The target is a tetratricopeptide repeat-containing protein from Noviherbaspirillum humi, or possibly one domain of it. Its largely helical site has a hydrophobic patch (F49, F53, L56, L57), charged residues (R14, E22, R43, E46, R52) and an aromatic cluster (Y72, F80, Y84).

Target sequence: MPTLASYHDRDLARQILLCAAERDPGNALHYLGLGDLCFSEGRLPEAKFNYRFAILLAPRDARGYARLGMAYERSGQYRFARTYYRKARFLSPGVTQYGFAIQRVALKCREDVDNEPY

Starting 89-residue minibinder: MLENLSPEAKEKFSKFGKMDDNQKRQFVILVRYIISKAKKLSGGGSSSAAKKAAKKIFEKFLDLLDPDDDDEDQSKEQALELFEALLKE

Co-folded model of the target and the binder:
């Protein structure tokens, strides 16, 4: 059962990251990892929760903002996704993936504006 | 960790609702880190300035919880109550 083996692997990774966070609570990387696990499980509110921890701990690290943008994009909240992708690009302008992400969600924001009543 | 919380903090967690035990542990770890960091910034003393600084840091986290997301219901008020209970410890 690949689903059961995959569940065991994710549960082990989660416990390792939680133990690491208990021993080194100021390290944003632990919360990026926990968020990525939640994101891979489709648990988007929990993923956002962890990415916000990462942002709080490392407000100058573009990765937390990019990950939060990804969670908002997957939730269909494209205006928030664009906001956080723009912040990630501002902090790390050499990462071309952030620019592509902004372009991708901008099309969705234009569709939302075109459909809004004026 | 969760078993050593004050009775007030345990009560607030029981009302917080949608967190499993792993998420509760993550929340406690982060809040205690914020309090410890605020104490170091205020010179190591347990003062009202350190508590005020810790609350300001936590309120920045709460601002990240204020999007139009239907799955983020009443948790901001409950999170603040839990933070204040942990701050008393």
């Amino acid at each position: 059962m690949p689903t059961l083996a995959s569940y065991h692997d994710r549960d082990l990774a989660r416990q390792i990251l939680l133990c690491a966070a208990e021993r080194d609570p100021g390290n944003a990387l632990h919360y990026l990892g926990l968020g990525d696990l939640c994101f891979s499980e489709g648990r988007l509110p929990e993923a956002k929760f962890n990415y916000r921890f990462a942002i709080l701990l490392a407000p100058r690290d573009a990765r937390g903002y990019a990950r939060l943008g990804m969670a908002y994009e997957r939730s269909g909240q494209y205006r928030f996704a664009r906001t956080y992708y723009r912040k990630a690009r501002f902090l790390s302008p050499g990462v071309t993936q952030y620019g592509f992400a902004i372009q991708r969600v901008a099309l969705k924001c234009r569709e939302d504006v075109d459909n809004e009543p004026y | 960790m969760l078993e050593n919380l004050s009775p007030e903090a345990k009560e607030k967690f029981s009302k917080f609702g949608k967190m499993d035990d792993n998420q509760k542990r993550q929340f406690v770890i982060l809040v205690r880190y914020i309090i410890s960091k605020a104490k170091k910034l205020s010179g190591g003393g347990s003062s009202s300035a350190a508590k005020k600084a810790a609350k300001k840091i936590f309120e920045k986290f709460l601002d990240l919880l204020d999007p139009d997301d239907d799955d983020e219901d009443q948790s901001k008020e409950q999170a603040l109550e839990l933070f204040e209970a942990l701050l008393k410890e």

All structures, and all gains or losses in binding, are computed rather than measured. Mutations are always in the binder, and each mutant is built on and compared with the working design, the best so far.

## Mutant 1

What do Q26A and Y33W do in helix 2? Q26 touches target L18 and L34 and hydrogen-bonds to N50, while Y33 lies against target P25, G26 and L57.

Computed binding goes up, and both mutations are kept. A26 only grazes the target, W33 retains the tyrosine's partners, and binder F27 reaches target F53. A small residue may let the helix settle while the larger ring buries more surface.

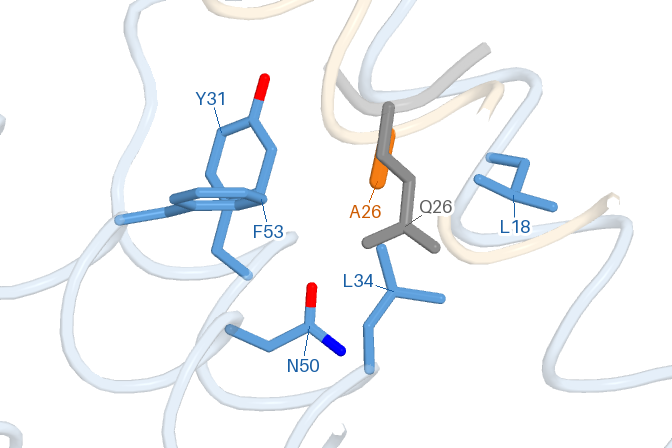
Q26A near target L18, L34 and N50, with the old side chain gray, the new one orange and target residues blue. Here and below, any dashes link polar atoms that lie close in one sampled model; the text goes by what most predictions agree on, which may be fewer bonds.

## Mutant 2

How do the loop mutations D20F and D68M fare? D20 forms a salt bridge with target R43, and D68 brushes target F80.

They are expected to reduce affinity. F20 rests against R43 and makes a backbone hydrogen bond to target E46, while M68 adds little. The lost charge pair is the likely cost.

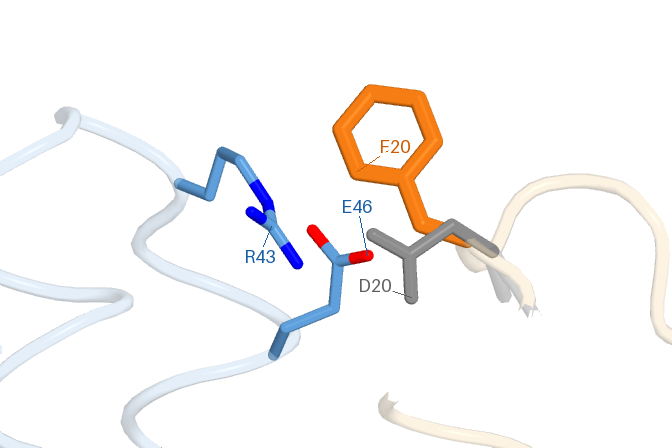
D20F beside target R43 and E46.

## Mutant 3

What if N22D and R25E accompany the reversions A26Q and W33Y? N22 and R25 contact target Q15 and L18, with N22 also touching R14 and R25 pairing with E22. A26 grazes the target, and W33 covers its P25, G26 and L57.

Computed binding goes down sharply. D22 gains a salt bridge to target R14, but E25 faces the like charge of target E22. Repulsion probably compounds the undoing of the earlier gain.

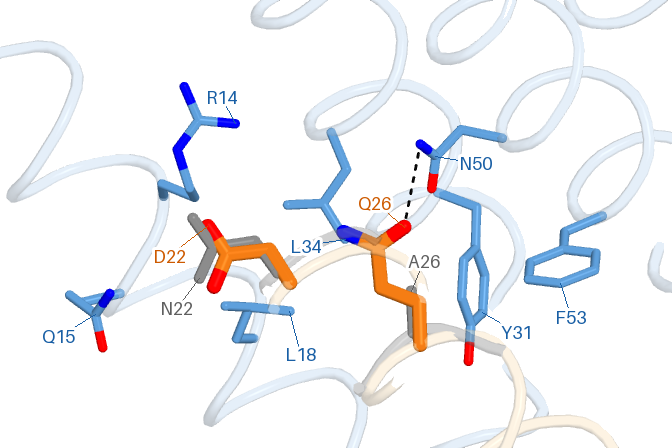
A26Q and N22D near target R14, L18 and N50.

## Mutant 4

What follows from F16L, R25Q, D66T and D69R? F16 touches target F49, R25 pairs with target E22, D66 pairs with target R52, and D69 hydrogen-bonds to target Q77.

The set is computed to be highly unfavorable. No reliable bound arrangement emerges, so contacts cannot explain the loss.

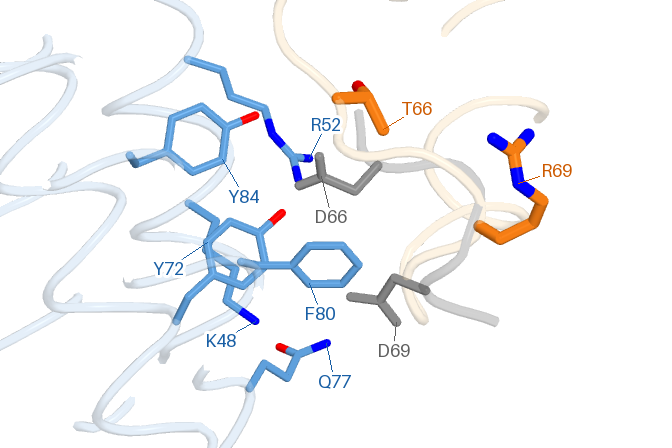
D66T and D69R with target R52, Y72, Q77 and Y84.

## Mutant 5

How about N22A, L65Q, D66P and Q74I? N22 contacts target R14, Q15 and L18. In the loop, L65 leans on target R52, D66 bonds to target R52, Y72 and Y84, and Q74 has no steady partner.

This combination is expected to enhance affinity and becomes the working design. A22 touches only R14, Q65 stays on R52, and I74 remains free. P66 sits against target Y72 and F80, where proline may suit the rings and stiffen the loop, though its share of the gain is unknown.

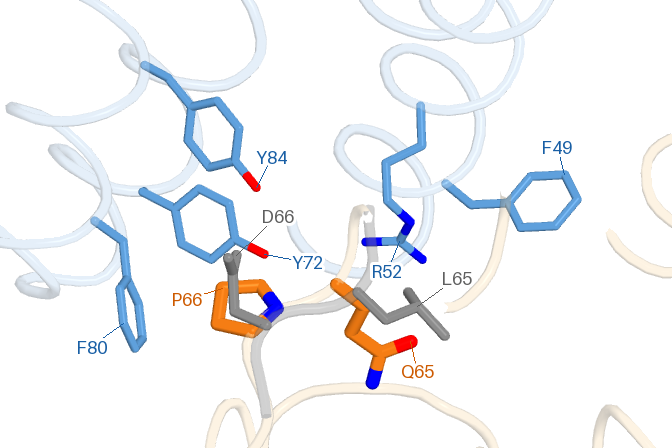
D66P and L65Q near target R52, Y72 and F80.

## Mutant 6

What happens with M1K and F61Q? M1 touches target E22, and F61 in helix 3 nestles among target F49, R52, F53 and L56.

Computed binding goes down. K1 finds no lasting partner, and Q61 loses F49 and R52. A polar amide probably covers this greasy patch less well than a ring.

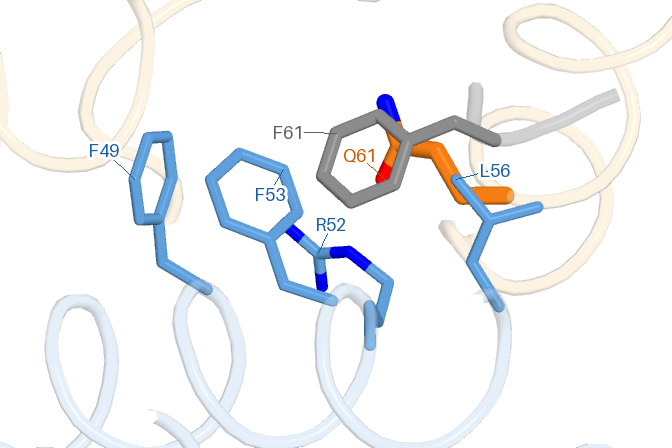
F61Q among target F49, R52, F53 and L56.

## Mutant 7

Where do L64W and E72Q lead? L64 rests on target R52 and I55, with a backbone hydrogen bond to Y84. E72 forms a salt bridge with target R52.

They are expected to reduce affinity greatly. W64 keeps the backbone bond but trades R52 for L56, and Q72 merely grazes target P45. Both abandon R52, suggesting that this arginine is an anchor.

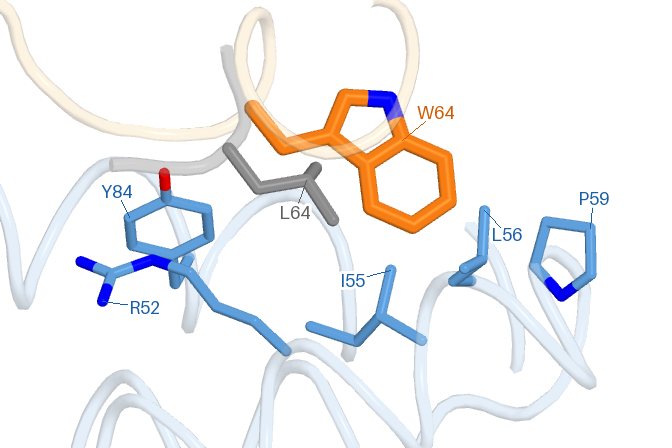
L64W near target R52, I55, L56 and Y84.

## Mutant 8

What is the effect of Q23E and R25K? Q23 touches target E46 and F49, while R25 contacts target Q15 and L18 and pairs with E22.

Computed binding holds about level, and neither is adopted. E23 sits near the like charge of E46, and K25 only skims L18. The salt bridge seems dispensable, perhaps because lysine preserves the positive charge.

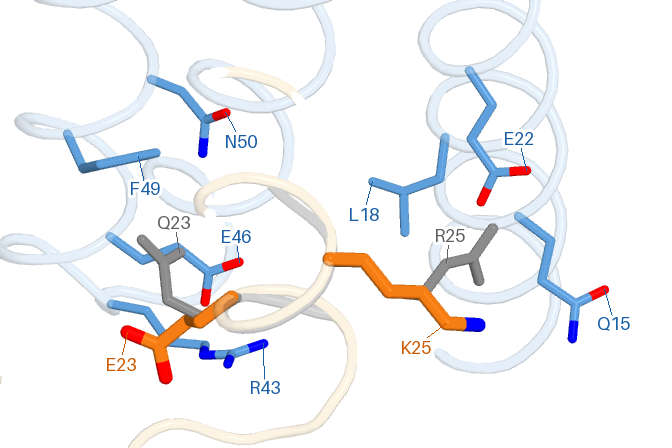
Q23E and R25K near target L18, E22 and E46.

## Mutant 9

And if R25K comes with A22S instead? A22 touches target R14, and R25 again contacts target Q15, L18 and E22.

The pair is computed to be roughly neutral and is not kept. S22 stays on R14 and K25 on L18. Both swaps are chemically conservative, which may explain the tolerance.

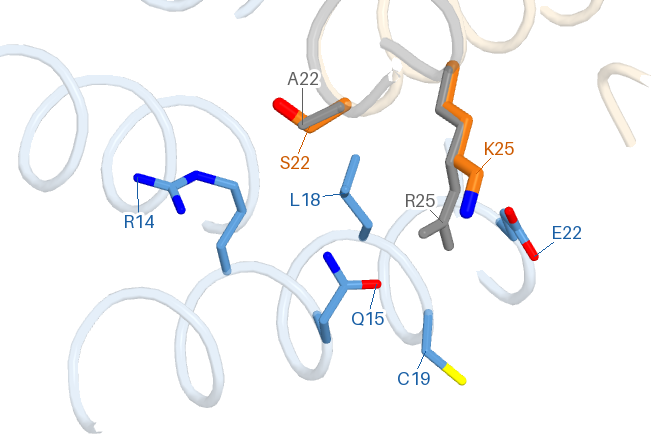
R25K and A22S near target R14, L18 and E22.

## Mutant 10

What comes of A26N and F61W? A26 lightly touches target L18, F49, N50 and F53, and F61 sits on the hydrophobic patch.

Expected affinity is essentially unchanged, so the working design stays. N26 hydrogen-bonds to target N50, and W61 keeps target F49, R52 and L56 but loses F53. A modest amide at 26 and another aromatic at 61 both appear to fit.

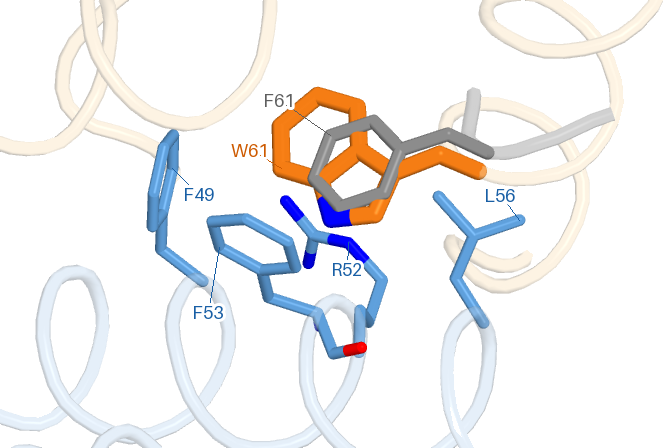
F61W among target F49, R52, F53 and L56.

## Mutant 11

How does helix 2 respond to A22V and F27N? A22 touches target R14, and F27 lies against target F49.

Computed binding goes down steeply, although V22 adds target L18 and N27 still reaches F49. The contacts alone do not explain this. Asparagine may be a poor partner for the ring, and branched valine may weaken the helix.

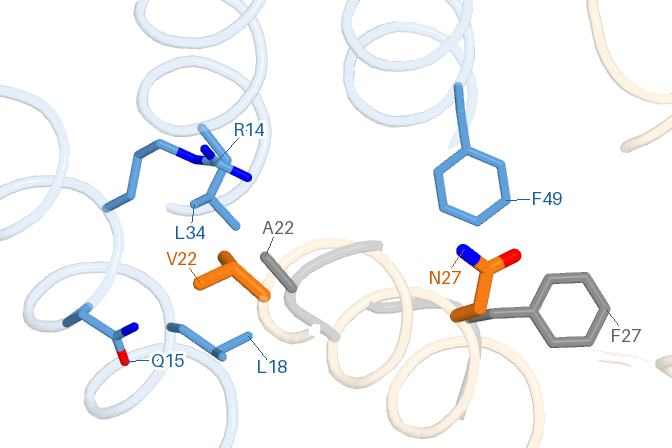
A22V and F27N near target R14, L18 and F49.

## Mutant 12

What do F27I, L64G, D69E and E72Q do together? F27 touches target F49, L64 rests on target R52 and I55, D69 hydrogen-bonds to target Y72 and Q77, and E72 pairs with R52.

The result is computed to be strongly unfavorable. I27 adds target F53, but G64 loses its packing, E69 trades the hydrogen bonds for contact with target F80, and Q72 leaves R52. Weaker anchoring around that arginine is again a plausible cause.

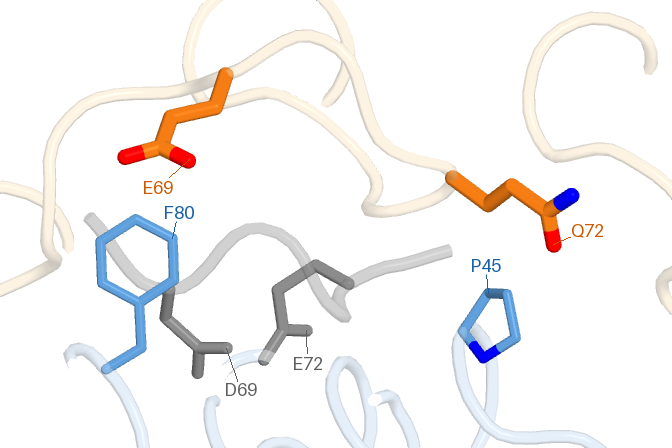
D69E and E72Q near target P45 and F80, with the old binder overlaid on the new pose.

## Mutant 13

What about A22L and P67D? A22 touches only target R14, and P67 has no steady partner.

The pair is expected to enhance affinity and is carried forward. L22 spreads across target R14, Q15 and L18, and binder D20 gains a salt bridge to R14. D67 makes no lasting contact, so helix-friendly leucine is the likelier contributor, though it is not tested alone.

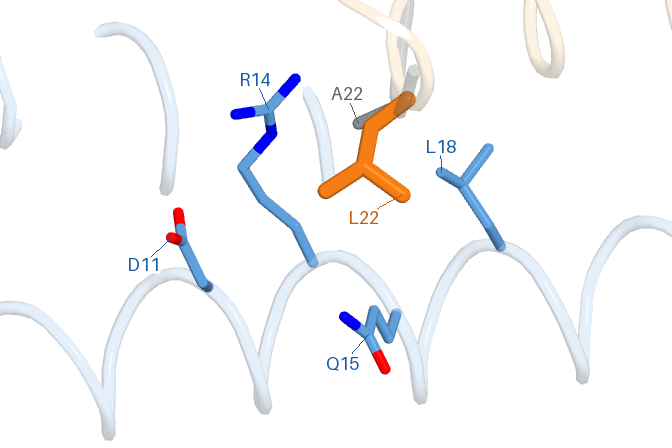
A22L beside target R14, Q15 and L18.

## Mutant 14

How do Q23E, F58V, D63E and Q65R compare? Q23 touches target E46 and Q65 touches target R52, while F58 and D63 have no steady partners.

Computed binding goes down. E23 and R65 each meet a like charge, and V58 and E63 stay off the target. Since Q23E was tolerated in mutant 8, repulsion at 65 or disturbed binder packing at 58 seems more likely.

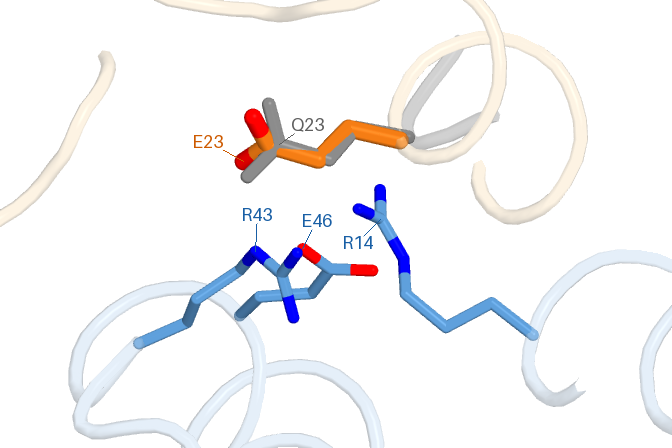
Q23E near target R14, R43 and E46.

## Mutant 15

What do D63S in helix 3 and L86E in helix 4 change? Neither old residue has a steady target contact.

They are computed to be unfavorable. The new residues have no such contact either. Binder D73 now lies near the like charge of target E46, but the cause is unclear and may lie in the binder's fold.

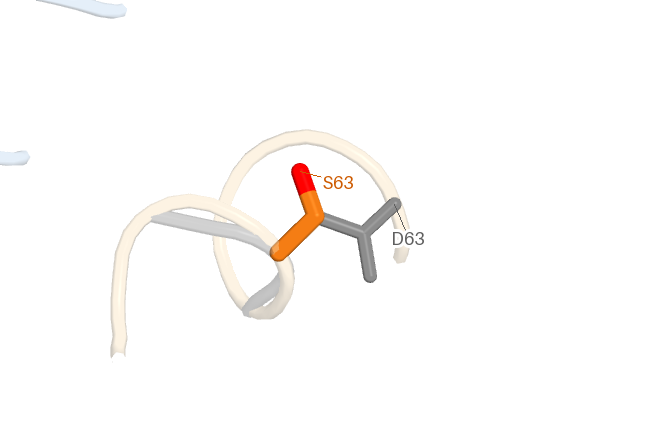
D63S, with no target residue close enough to draw.

## Mutant 16

What results from L22A, F27Y, P66Y and D73R? L22 covers target R14, Q15 and L18, F27 touches target F49, P66 meets target Y72 and F80, and D73 touches target P45.

The set is expected to reduce affinity. Y27 keeps F49 and R73 gains a salt bridge to target E46, but A22 retains only R14 and Y66 loses steady contact. Lost packing apparently outweighs the new charge pair.

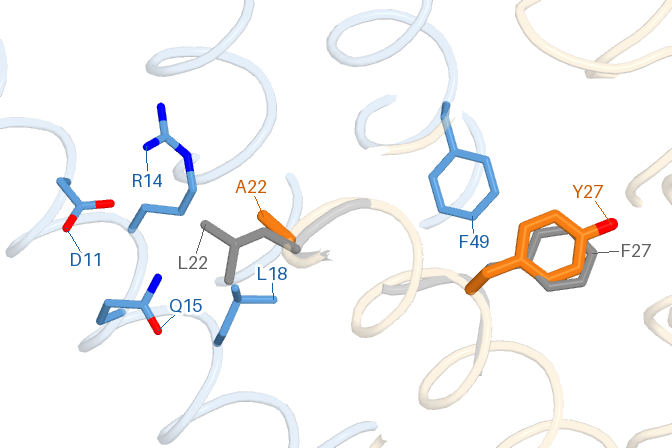
L22A and F27Y near target R14, L18 and F49.

## Mutant 17

What happens when A26F joins L30W? A26 skims target L18, F49 and F53, and L30 rests on target F49 and F53.

Computed binding goes down markedly. F26 reaches target L17, A21 and Y31, and W30 spreads to target L56 and L57, yet binder L22 loses target L18. The bulky rings probably push the helix out of place.

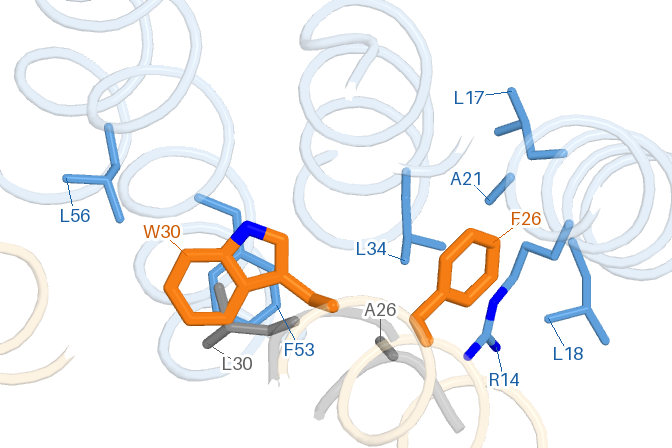
A26F and L30W near target L18, A21, F53 and L56.

## Mutant 18

How do W33Y and P66L perform? W33 covers target P25, G26, L56 and L57, and P66 meets target Y72 and F80.

This pair is computed to be unfavorable. Y33 loses L56, while L66 exchanges Y72 for target T83 and Y84. A smaller ring, a looser loop or both may be responsible.

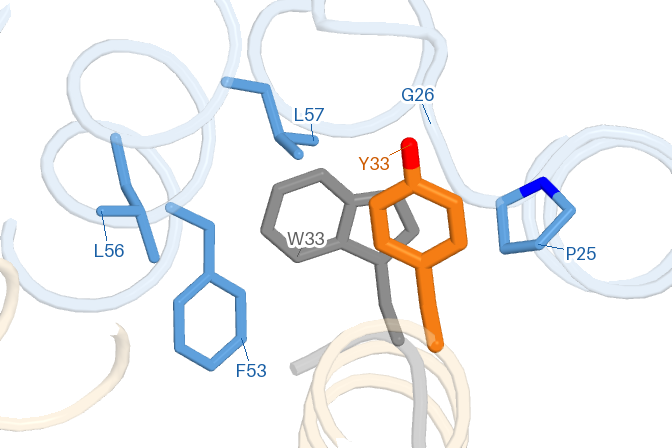
W33Y near target P25, G26, L56 and L57.

## Mutant 19

What do D20A, L22V, R25Y and Q65Y bring? D20 pairs with target R14 and R43, L22 covers target R14, Q15 and L18, R25 pairs with target E22, and Q65 touches target R52.

They are expected to reduce affinity severely. A20 and Y25 lose their salt bridges, V22 loses Q15, and Y65 stays on R52. Removing complementary charges likely accounts for much of the drop.

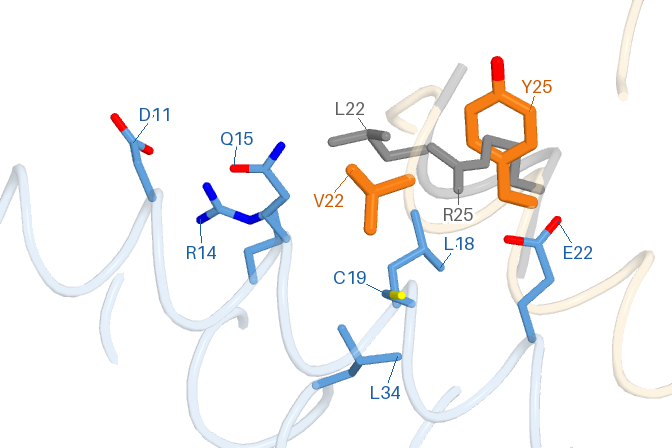
L22V and R25Y near target R14, Q15, L18 and E22.

## What the predictions favor

Mutant 13 is the best design overall, carrying N22L, Q26A, Y33W, L65Q, D66P, P67D and Q74I. Its interface is confidently modelled, and its computed binding is far above that of the starting design.

Final sequence: MLENLSPEAKEKFSKFGKMDDLQKRAFVILVRWIISKAKKLSGGGSSSAAKKAAKKIFEKFLDLQPDDDDDEDISKEQALELFEALLKE

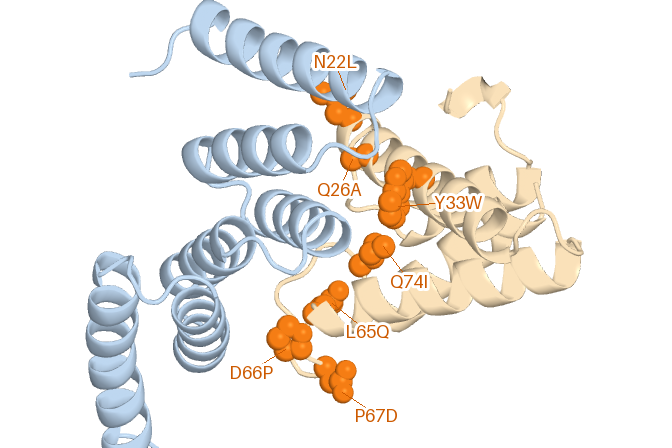
The final complex, with the target pale blue, the binder pale orange and side chains that differ from the start as orange spheres.

Because mutations come in groups, preferences at single positions are inferences. The predictions favor a hydrophobic core on target F49, F53, L56 and L57, built from binder F27, a moderately sized L30, a large W33 and an aromatic at 61. Binder position 26 does well as alanine and tolerates asparagine, while leucine at 22 suits target R14, Q15 and L18.

Around this core, they favor an acid at binder 20 for target R14 and R43, and arginine or lysine at 25 near target E22. Binder L64 and E72 hold target R52, while P66 and D69 meet the aromatic cluster.

They argue against bulky rings at both 26 and 30, polar replacements at 27 or 61, loss of the charges at 20, 25 or 72, and a positive residue beside target R52. Even positions away from the interface call for care, since changing them can lower predicted affinity.